# A helical minibinder against an AP-1 sigma subunit

Our target is adaptor related protein complex 1 subunit sigma 1 from Clupeocephala, possibly just one domain of it: MRFMLLFSRQGKLRLQKWYTATAERDKKKMVRELMQVVLARKPKMCSFLEWRDLKIVYKRYASLYFCCAVEEQDNELITLEVIHRFV

We start from this 90-residue minibinder: GPEIREIITLLRDLIPIVRSIRRASRRVERNPSISARQRAQFRRIRRLFLDFIREFLKQIREELEQQEEPDNPEAKELIRRLTELIAALA

Modelled complex:
Amino acid sequence: MRFMLLFSRQGKLRLQKWYTATAERDKKKMVRELMQVVLARKPKMCSFLEWRDLKIVYKRYASLYFCCAVEEQDNELITLEVIHRFV
Amino acid sequence: GPEIREIITLLRDLIPIVRSIRRASRRVERNPSISARQRAQFRRIRRLFLDFIREFLKQIREELEQQEEPDNPEAKELIRRLTELIAALA
Repeated sequence: MRFMLLFSRQGKLRLQKWYTATAERDKKKMVRELMQVVLARKPKMCSFLEWRDLKIVYKRYASLYFCCAVEEQDNELITLEVIHRFV
Repeated sequence: GPEIREIITLLRDLIPIVRSIRRASRRVERNPSISARQRAQFRRIRRLFLDFIREFLKQIREELEQQEEPDNPEAKELIRRLTELIAALA
């Protein structure tokens, strides 16, 4: 797990939690870019994407997006995707 | 600062999220085809998600406490409900 984000459908970041040491400039850039990618996806698209060296799992709700990023080599999220879906 | 109606809308989204996570937990724990290692991985990720939601609820409560009159009955009721949900996610 690299980070979690919570942001509005309008692209307002509400909360971020980082689990790896990351420079603040890099955090700002990554959050901005990832929000743009996620917000541009159509509602019917898969709630999973690859971005940079990360696997991104997100869920759209009425007013919010949940988003988490896992390293591509991290098997924890792959295991959870097989066992359990975000509903 | 956030309006009370905006906070109510956020809570309406967050409650189903918490319920879905808890329902998935029961399914994972009851499924004999899921290994002990996979269950441990799920419980670890679930804790991260619940802690993240709990942190957001604390932020909302703090913002509401700073921005609203102490005697506002709608704000008092929301603070009470936020406090209950925060405790439930501990």

The site on the target combines a largely hydrophobic strand surface, including Met4, Leu6, Leu15, Leu64 and Phe66, with charged Arg14 and Lys17. Beside it lie the turn at Tyr61 to Ser63 and a helix beginning near Asn75. The binder faces this site with two helices.

All structures and outcomes here come from computational prediction, and none has been checked by experiment. Each design is compared with the baseline, the best design up to that point. Replacements are always in the binder, and the partners they touch belong to the target.

## The strand surface and its edges

Our first design is E6Y/A24T/F52L. Binder Glu6 forms a salt bridge with target Arg14, Ala24 has no steady partner, and Phe52, on the second helix, nestles among Met4, Leu5, Leu6, Leu15, Gln16, Lys17 and Phe66. The design ranks far worse. Thr24 reaches Arg85, but the salt bridge goes and Leu52 keeps only Met4 and Leu15, probably being too small for the pocket.

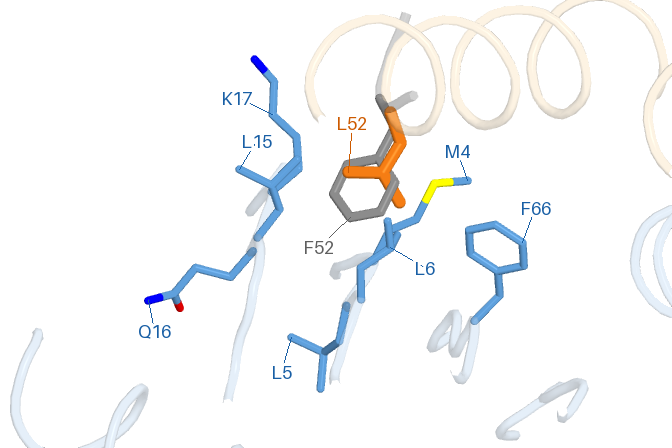
F52L amid target Met4, Leu15 and Phe66, with the old side chain gray, the new one orange and target residues blue. The close-ups each come from a single predicted structure, whose polar contacts are dashed; only those that persist from model to model count as bonds in the text.

Next comes L10K/F49Y, where binder Leu10 rests on Leu64, and Phe49 on Met4 and Cys68. The calculation disfavors it. Tyr49 extends its packing and hydrogen-bonds to His84, but Lys10 sits near target Arg14, and repulsion may outweigh that gain.

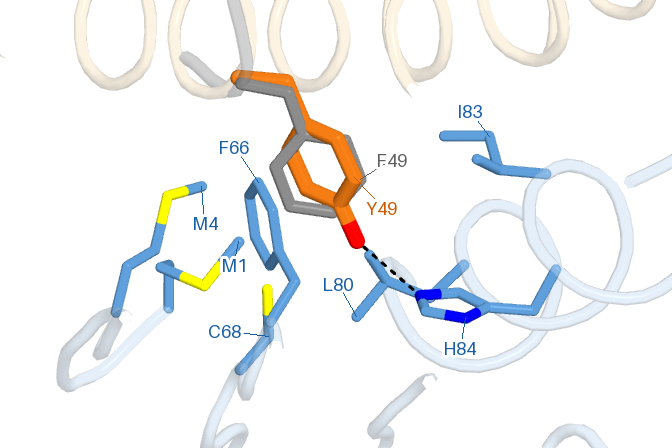
F49Y with target Met4, Phe66, Cys68 and His84.

E6R/F52Y alters both the Arg14 salt bridge and the pocket ring. The predicted effect is strongly negative. No reliable binding arrangement emerges, so contacts cannot tell us whether the charge reversal or the added hydroxyl matters more.

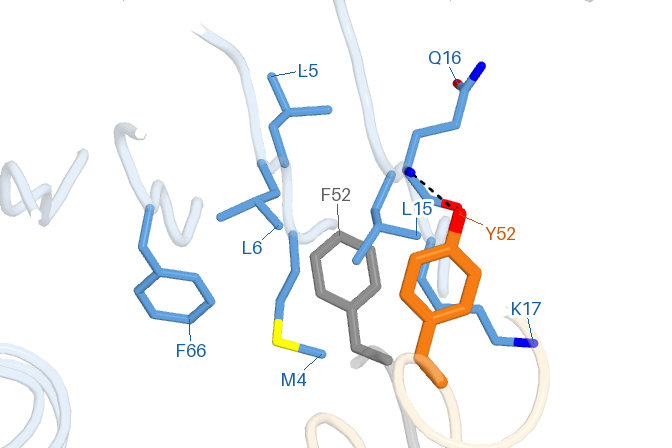
F52Y with target Met4, Leu6, Leu15 and Phe66.

R44I/F52W replaces the binder's salt-bridge partner for Glu76 and enlarges the pocket ring. It ranks far worse, again without a trustworthy placement. Tryptophan may be too bulky, though the lost charge could also contribute.

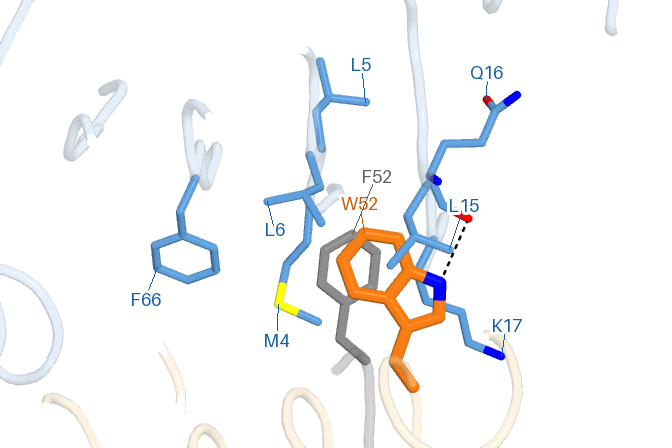
F52W with target Met4, Leu15, Lys17 and Phe66.

R23M/F52Y pairs the pocket tyrosine with a replacement at binder Arg23, which has no lasting target contact. The modelled interaction gets much weaker. Tyr52 hydrogen-bonds to the Leu6 backbone but no longer packs against Leu5, Leu6 or Gln16, and binder Leu48 loses Met1 and Tyr19. Since Met23 also stays clear of the target, the hydroxyl is the likelier cause.

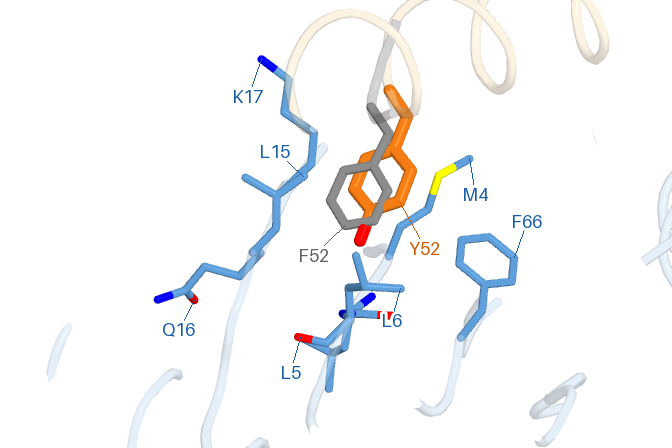
F52Y with target Leu6, Leu15, Lys17 and Phe66.

Q41F/R44K/F52M changes both binder residues touching Glu76, along with the pocket ring. It is strongly disfavored by the calculation. The binder shifts, Phe41 meets Ile78 and Thr79, Lys44 makes no salt bridge, and Met52 misses Leu5, Leu6 and Phe66. A flexible chain seems a poor substitute for the flat ring.

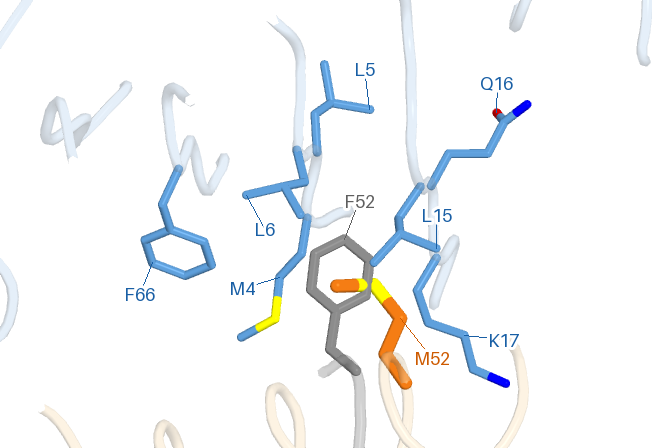
F52M with target Met4, Leu15, Gln16 and Lys17.

## Around the target's Arg14 and Tyr61

In L10D/S20H/F56Y, binder Leu10 starts on Leu64, Ser20 grazes Val87, and Phe56 lies against Leu6, Arg14 and Leu15. This design ranks better and becomes the baseline. Asp10 forms a salt bridge with Arg14 while keeping Leu64, His20 hydrogen-bonds to Tyr61, and Tyr56 preserves the ring's packing. Credit cannot be divided, but the contrast with Lys10 suggests that negative charge suits this spot.

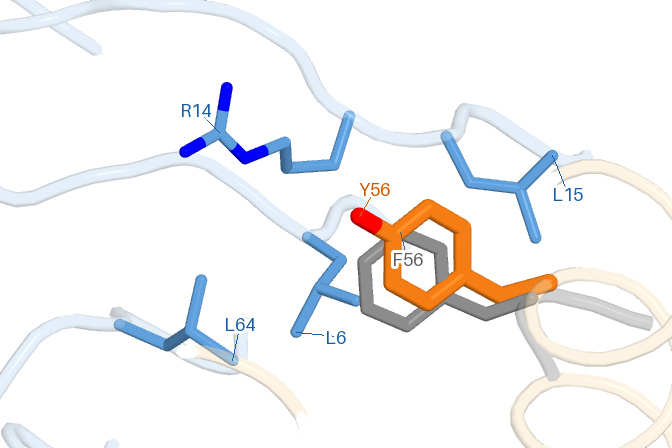
F56Y with target Leu6, Arg14 and Leu15.

Now consider D13S/F42L/F49Q. Binder Asp13 hydrogen-bonds along Ala62 to Leu64, Phe42 touches Thr79 and Ile83, and Phe49 contacts Met4, Phe66, Cys68, Leu80 and Ile83. The predicted effect is positive, and we carry all three forward. Ser13 keeps hydrogen bonds to Ser63, while Leu42 and Gln49 pack less and the Glu76 salt bridge disappears. Binder Glu6 regains Arg14 and Asp10 bonds to Ser63, so smaller side chains may let the first helix settle better.

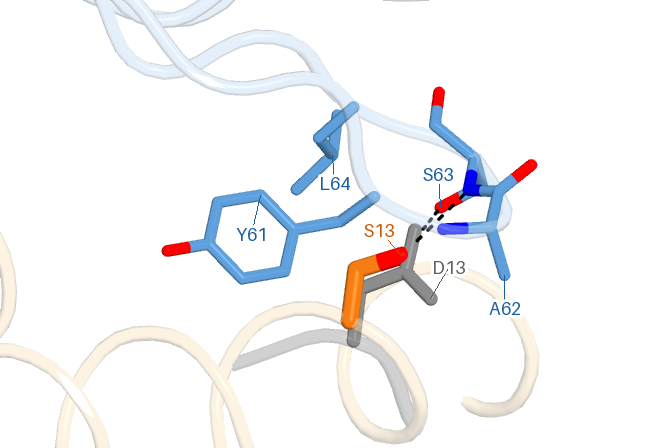
D13S with target Tyr61, Ala62, Ser63 and Leu64.

I21L/L48E replaces binder residues resting on Phe66 and Tyr19, respectively. The ranking is essentially unchanged, so the baseline stays. Leu21 keeps Phe66, and Glu48 bonds to Tyr19 and pairs with Lys17. Binder Glu55 loses that same lysine, so one salt bridge may simply replace another.

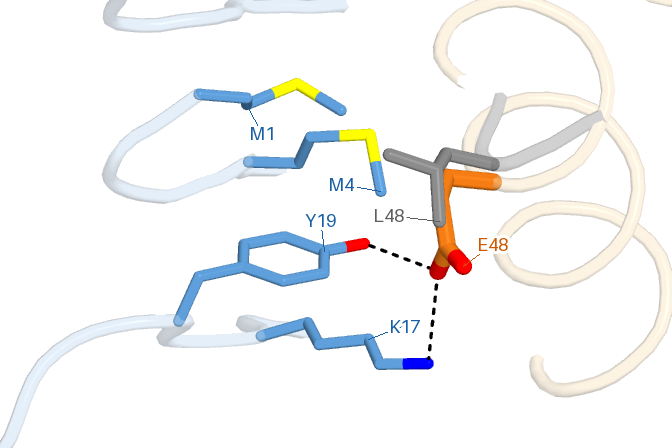
L48E with target Met1, Lys17 and Tyr19.

E6D/I17K/Y56H involves binder Glu6 on Arg14, Ile17 on Tyr61 and Phe66, and Tyr56 on Leu6, Arg14 and Leu15. It is expected to reduce affinity sharply. The shorter Asp6 loses its partner, His56 loses Leu15, and Lys17 of the binder brings charge against aromatic rings. Any of these could be costly.

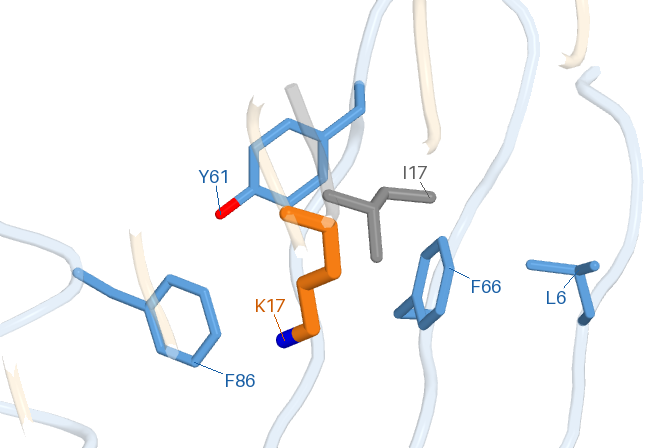
I17K with target Tyr61 and Phe66.

## The Lys17 side and the target helix

V28S/F52V/E55Y changes binder Val28 on His84, the pocket ring, and Glu55, which touches Leu15 and pairs with Lys17. It ranks far worse. Ser28 hardly reaches the target, Tyr55 keeps Leu15 without the salt bridge, and Val52 retains only Met4, Leu15 and Lys17, probably leaving the pocket underfilled.

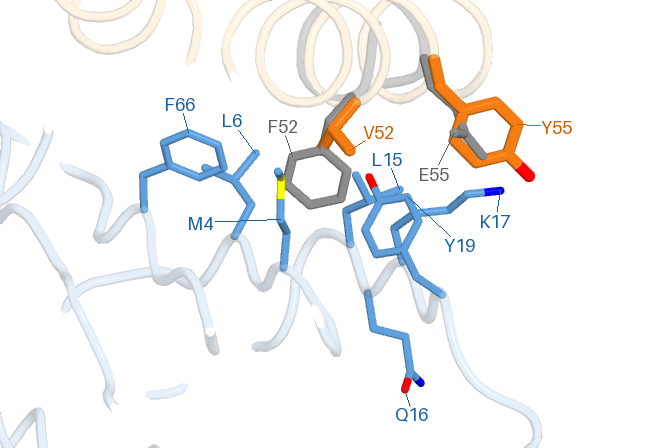
F52V/E55Y with target Met4, Leu15, Lys17 and Phe66.

In A24F/L48A/F52Q, binder Ala24 initially brushes His84, Leu48 rests on Tyr19, and Phe52 occupies its pocket. The modelled interaction weakens greatly. Phe24 and Ala48 make only glancing contact, and Gln52 keeps just Met4 and Lys17. A polar amide likely suits this greasy hollow poorly.

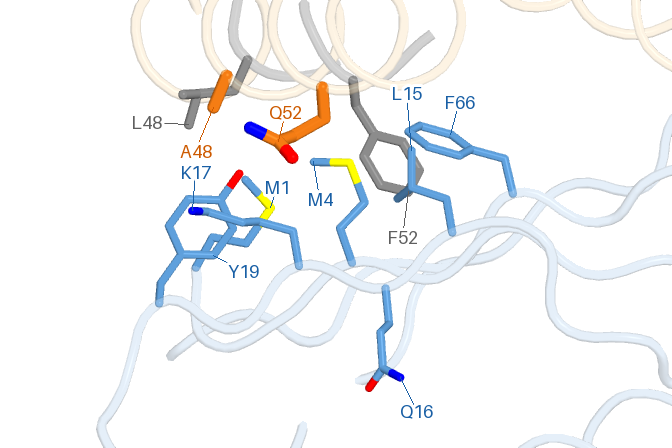
F52Q/L48A with target Met4, Lys17 and Tyr19.

N31D/Q41E adds acids where binder Asn31, in a loop, skims Leu80 and Gln41 touches Leu77. The predicted effect is neutral. Neither acid finds a steady partner, suggesting that the old contacts contribute little.

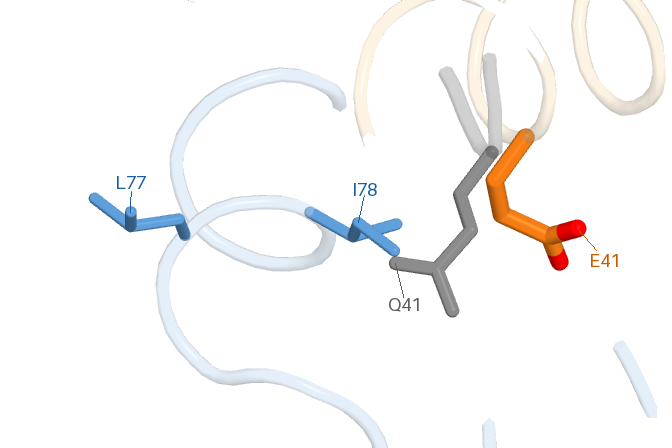
Q41E with target Leu77 and Ile78.

## The turn at Tyr61 to Ser63

T9G/P16L replaces binder Thr9, whose backbone hydrogen-bonds to Ser63, and Pro16, which sits against Tyr61. The calculation favors it, and it becomes the baseline. The binder shifts: Gly9 only brushes Ser63, Leu16 keeps Tyr61, and Ser13 gains hydrogen bonds to the Tyr61 and Leu64 backbones. Removing a proline from the helix may help it seat, although neither replacement is tested alone.

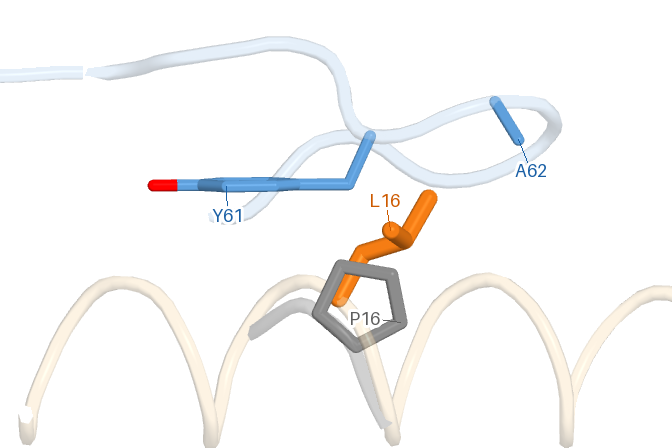
P16L with target Tyr61 and Ala62.

## Along the binder's second helix

For Q41E/E55R, binder Gln41 now touches Asn75 and Glu76, while Glu55 still meets Leu15 and Lys17. The design ranks about level. Glu41 lies near Asp74 and Arg55 near Lys17, both like-charge pairings. The contacts do not explain why these are tolerated.

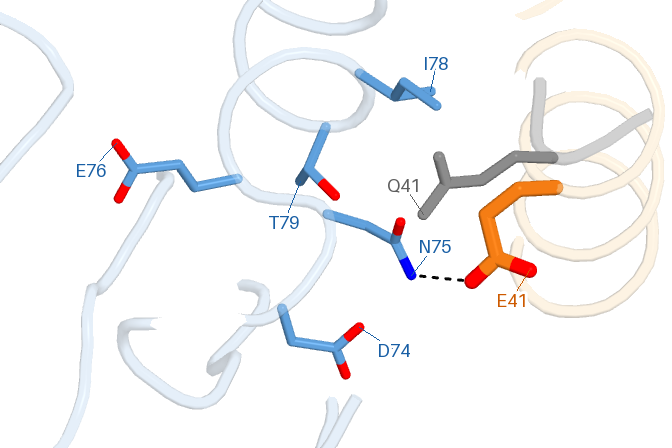
Q41E with target Asp74, Asn75 and Glu76.

L48M/N72S changes binder Leu48 on Tyr19 and Asn72, a loop residue without a target partner. The modelled interaction holds steady. Met48 keeps Tyr19 and adds Met1, while Ser72 remains uninvolved, so this edge seems accommodating.

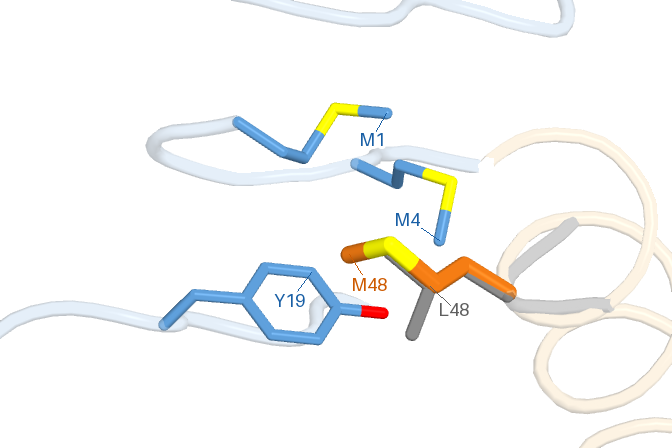
L48M with target Met1 and Tyr19.

L42R/E55P/Y56W affects binder Leu42 on Thr79 and Ile83, Glu55 on Leu15 and Lys17, and Tyr56, which now also hydrogen-bonds to Arg14. The predicted effect is strongly negative. The binder moves, Arg42 scarcely makes contact, Pro55 loses its partners, and Trp56 packs without the hydrogen bond. Proline may distort the helix near Phe52, though it is not isolated here.

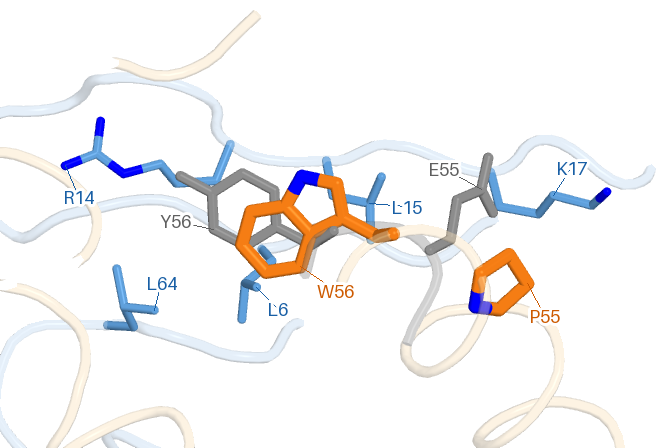
Y56W/E55P with target Leu6, Arg14, Leu15 and Lys17.

Q41E/L48M/Q67S revisits the contacts with Asn75, Glu76 and Tyr19, and changes binder Gln67, which has no steady partner. Expected affinity stays about the same. Glu41 hydrogen-bonds to Asn75, Met48 adds Met1, and Ser67 remains free. Packing along the target helix rearranges, with gains apparently offsetting losses.

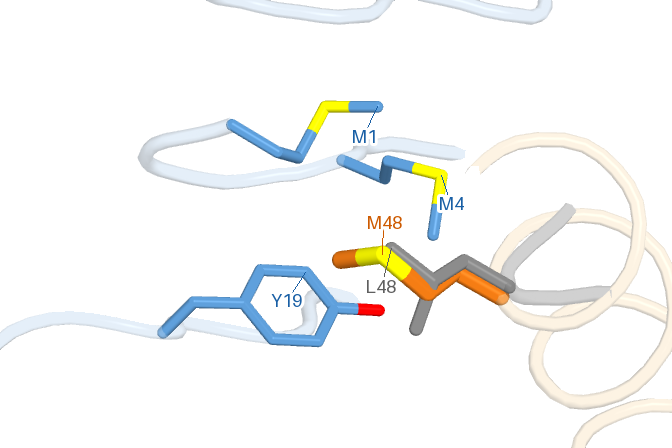
L48M with target Met1, Met4 and Tyr19.

I15V/I45V trims binder Ile15, which lacks a target contact, and Ile45, which lies on Glu76, Thr79 and Leu80. The calculation is indifferent. Val45 keeps the same partners, so the extra carbon seems dispensable, and Tyr56 loses its hydrogen bond without evident cost.

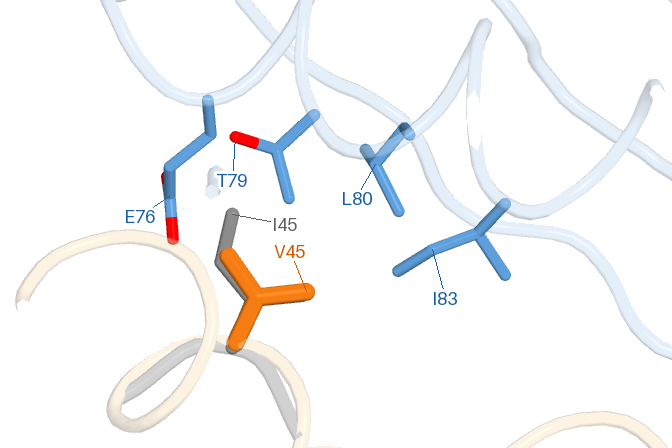
I45V with target Glu76, Thr79 and Leu80.

## What the target wants

The best design carries T9G/L10D/D13S/P16L/S20H/F42L/F49Q/F56Y and ranks far better than the start, with a confidently predicted interface: GPEIREIIGDLRSLILIVRHIRRASRRVERNPSISARQRAQLRRIRRLQLDFIREYLKQIREELEQQEEPDNPEAKELIRRLTELIAALA

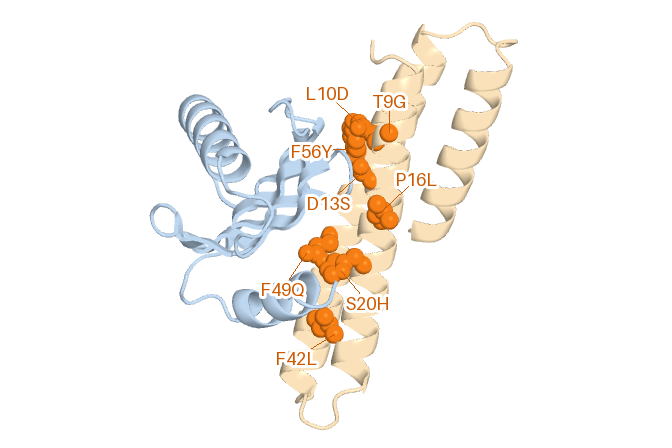
The whole final complex, with the target pale blue, the binder pale orange and side chains that differ from the start as orange spheres.

Above all, the predictions favor phenylalanine at binder position 52, in the pocket lined by target Met4, Leu6, Leu15 and Phe66. Every design replacing it ranks far worse, although each also carries other replacements. Next to it, they favor tyrosine at binder position 56, over target Leu6, Arg14 and Leu15.

On the binder's first helix, they favor Glu6 and Asp10 facing target Arg14, and a small hydrogen-bonding Ser13 against the turn. Hydrophobic Leu16 and Ile17, together with His20, surround target Tyr61. On the second helix, moderate side chains at 42, 45 and 49 suffice, while 41 and 48 tolerate some variation and the salt bridge from 55 appears optional.

The predictions argue against resizing the pocket ring or making it polar. More tentatively, they disfavor positive charge at binder positions 6, 10 and 17, and proline within the contacting helices. Extra contacts alone do not guarantee a better predicted interaction.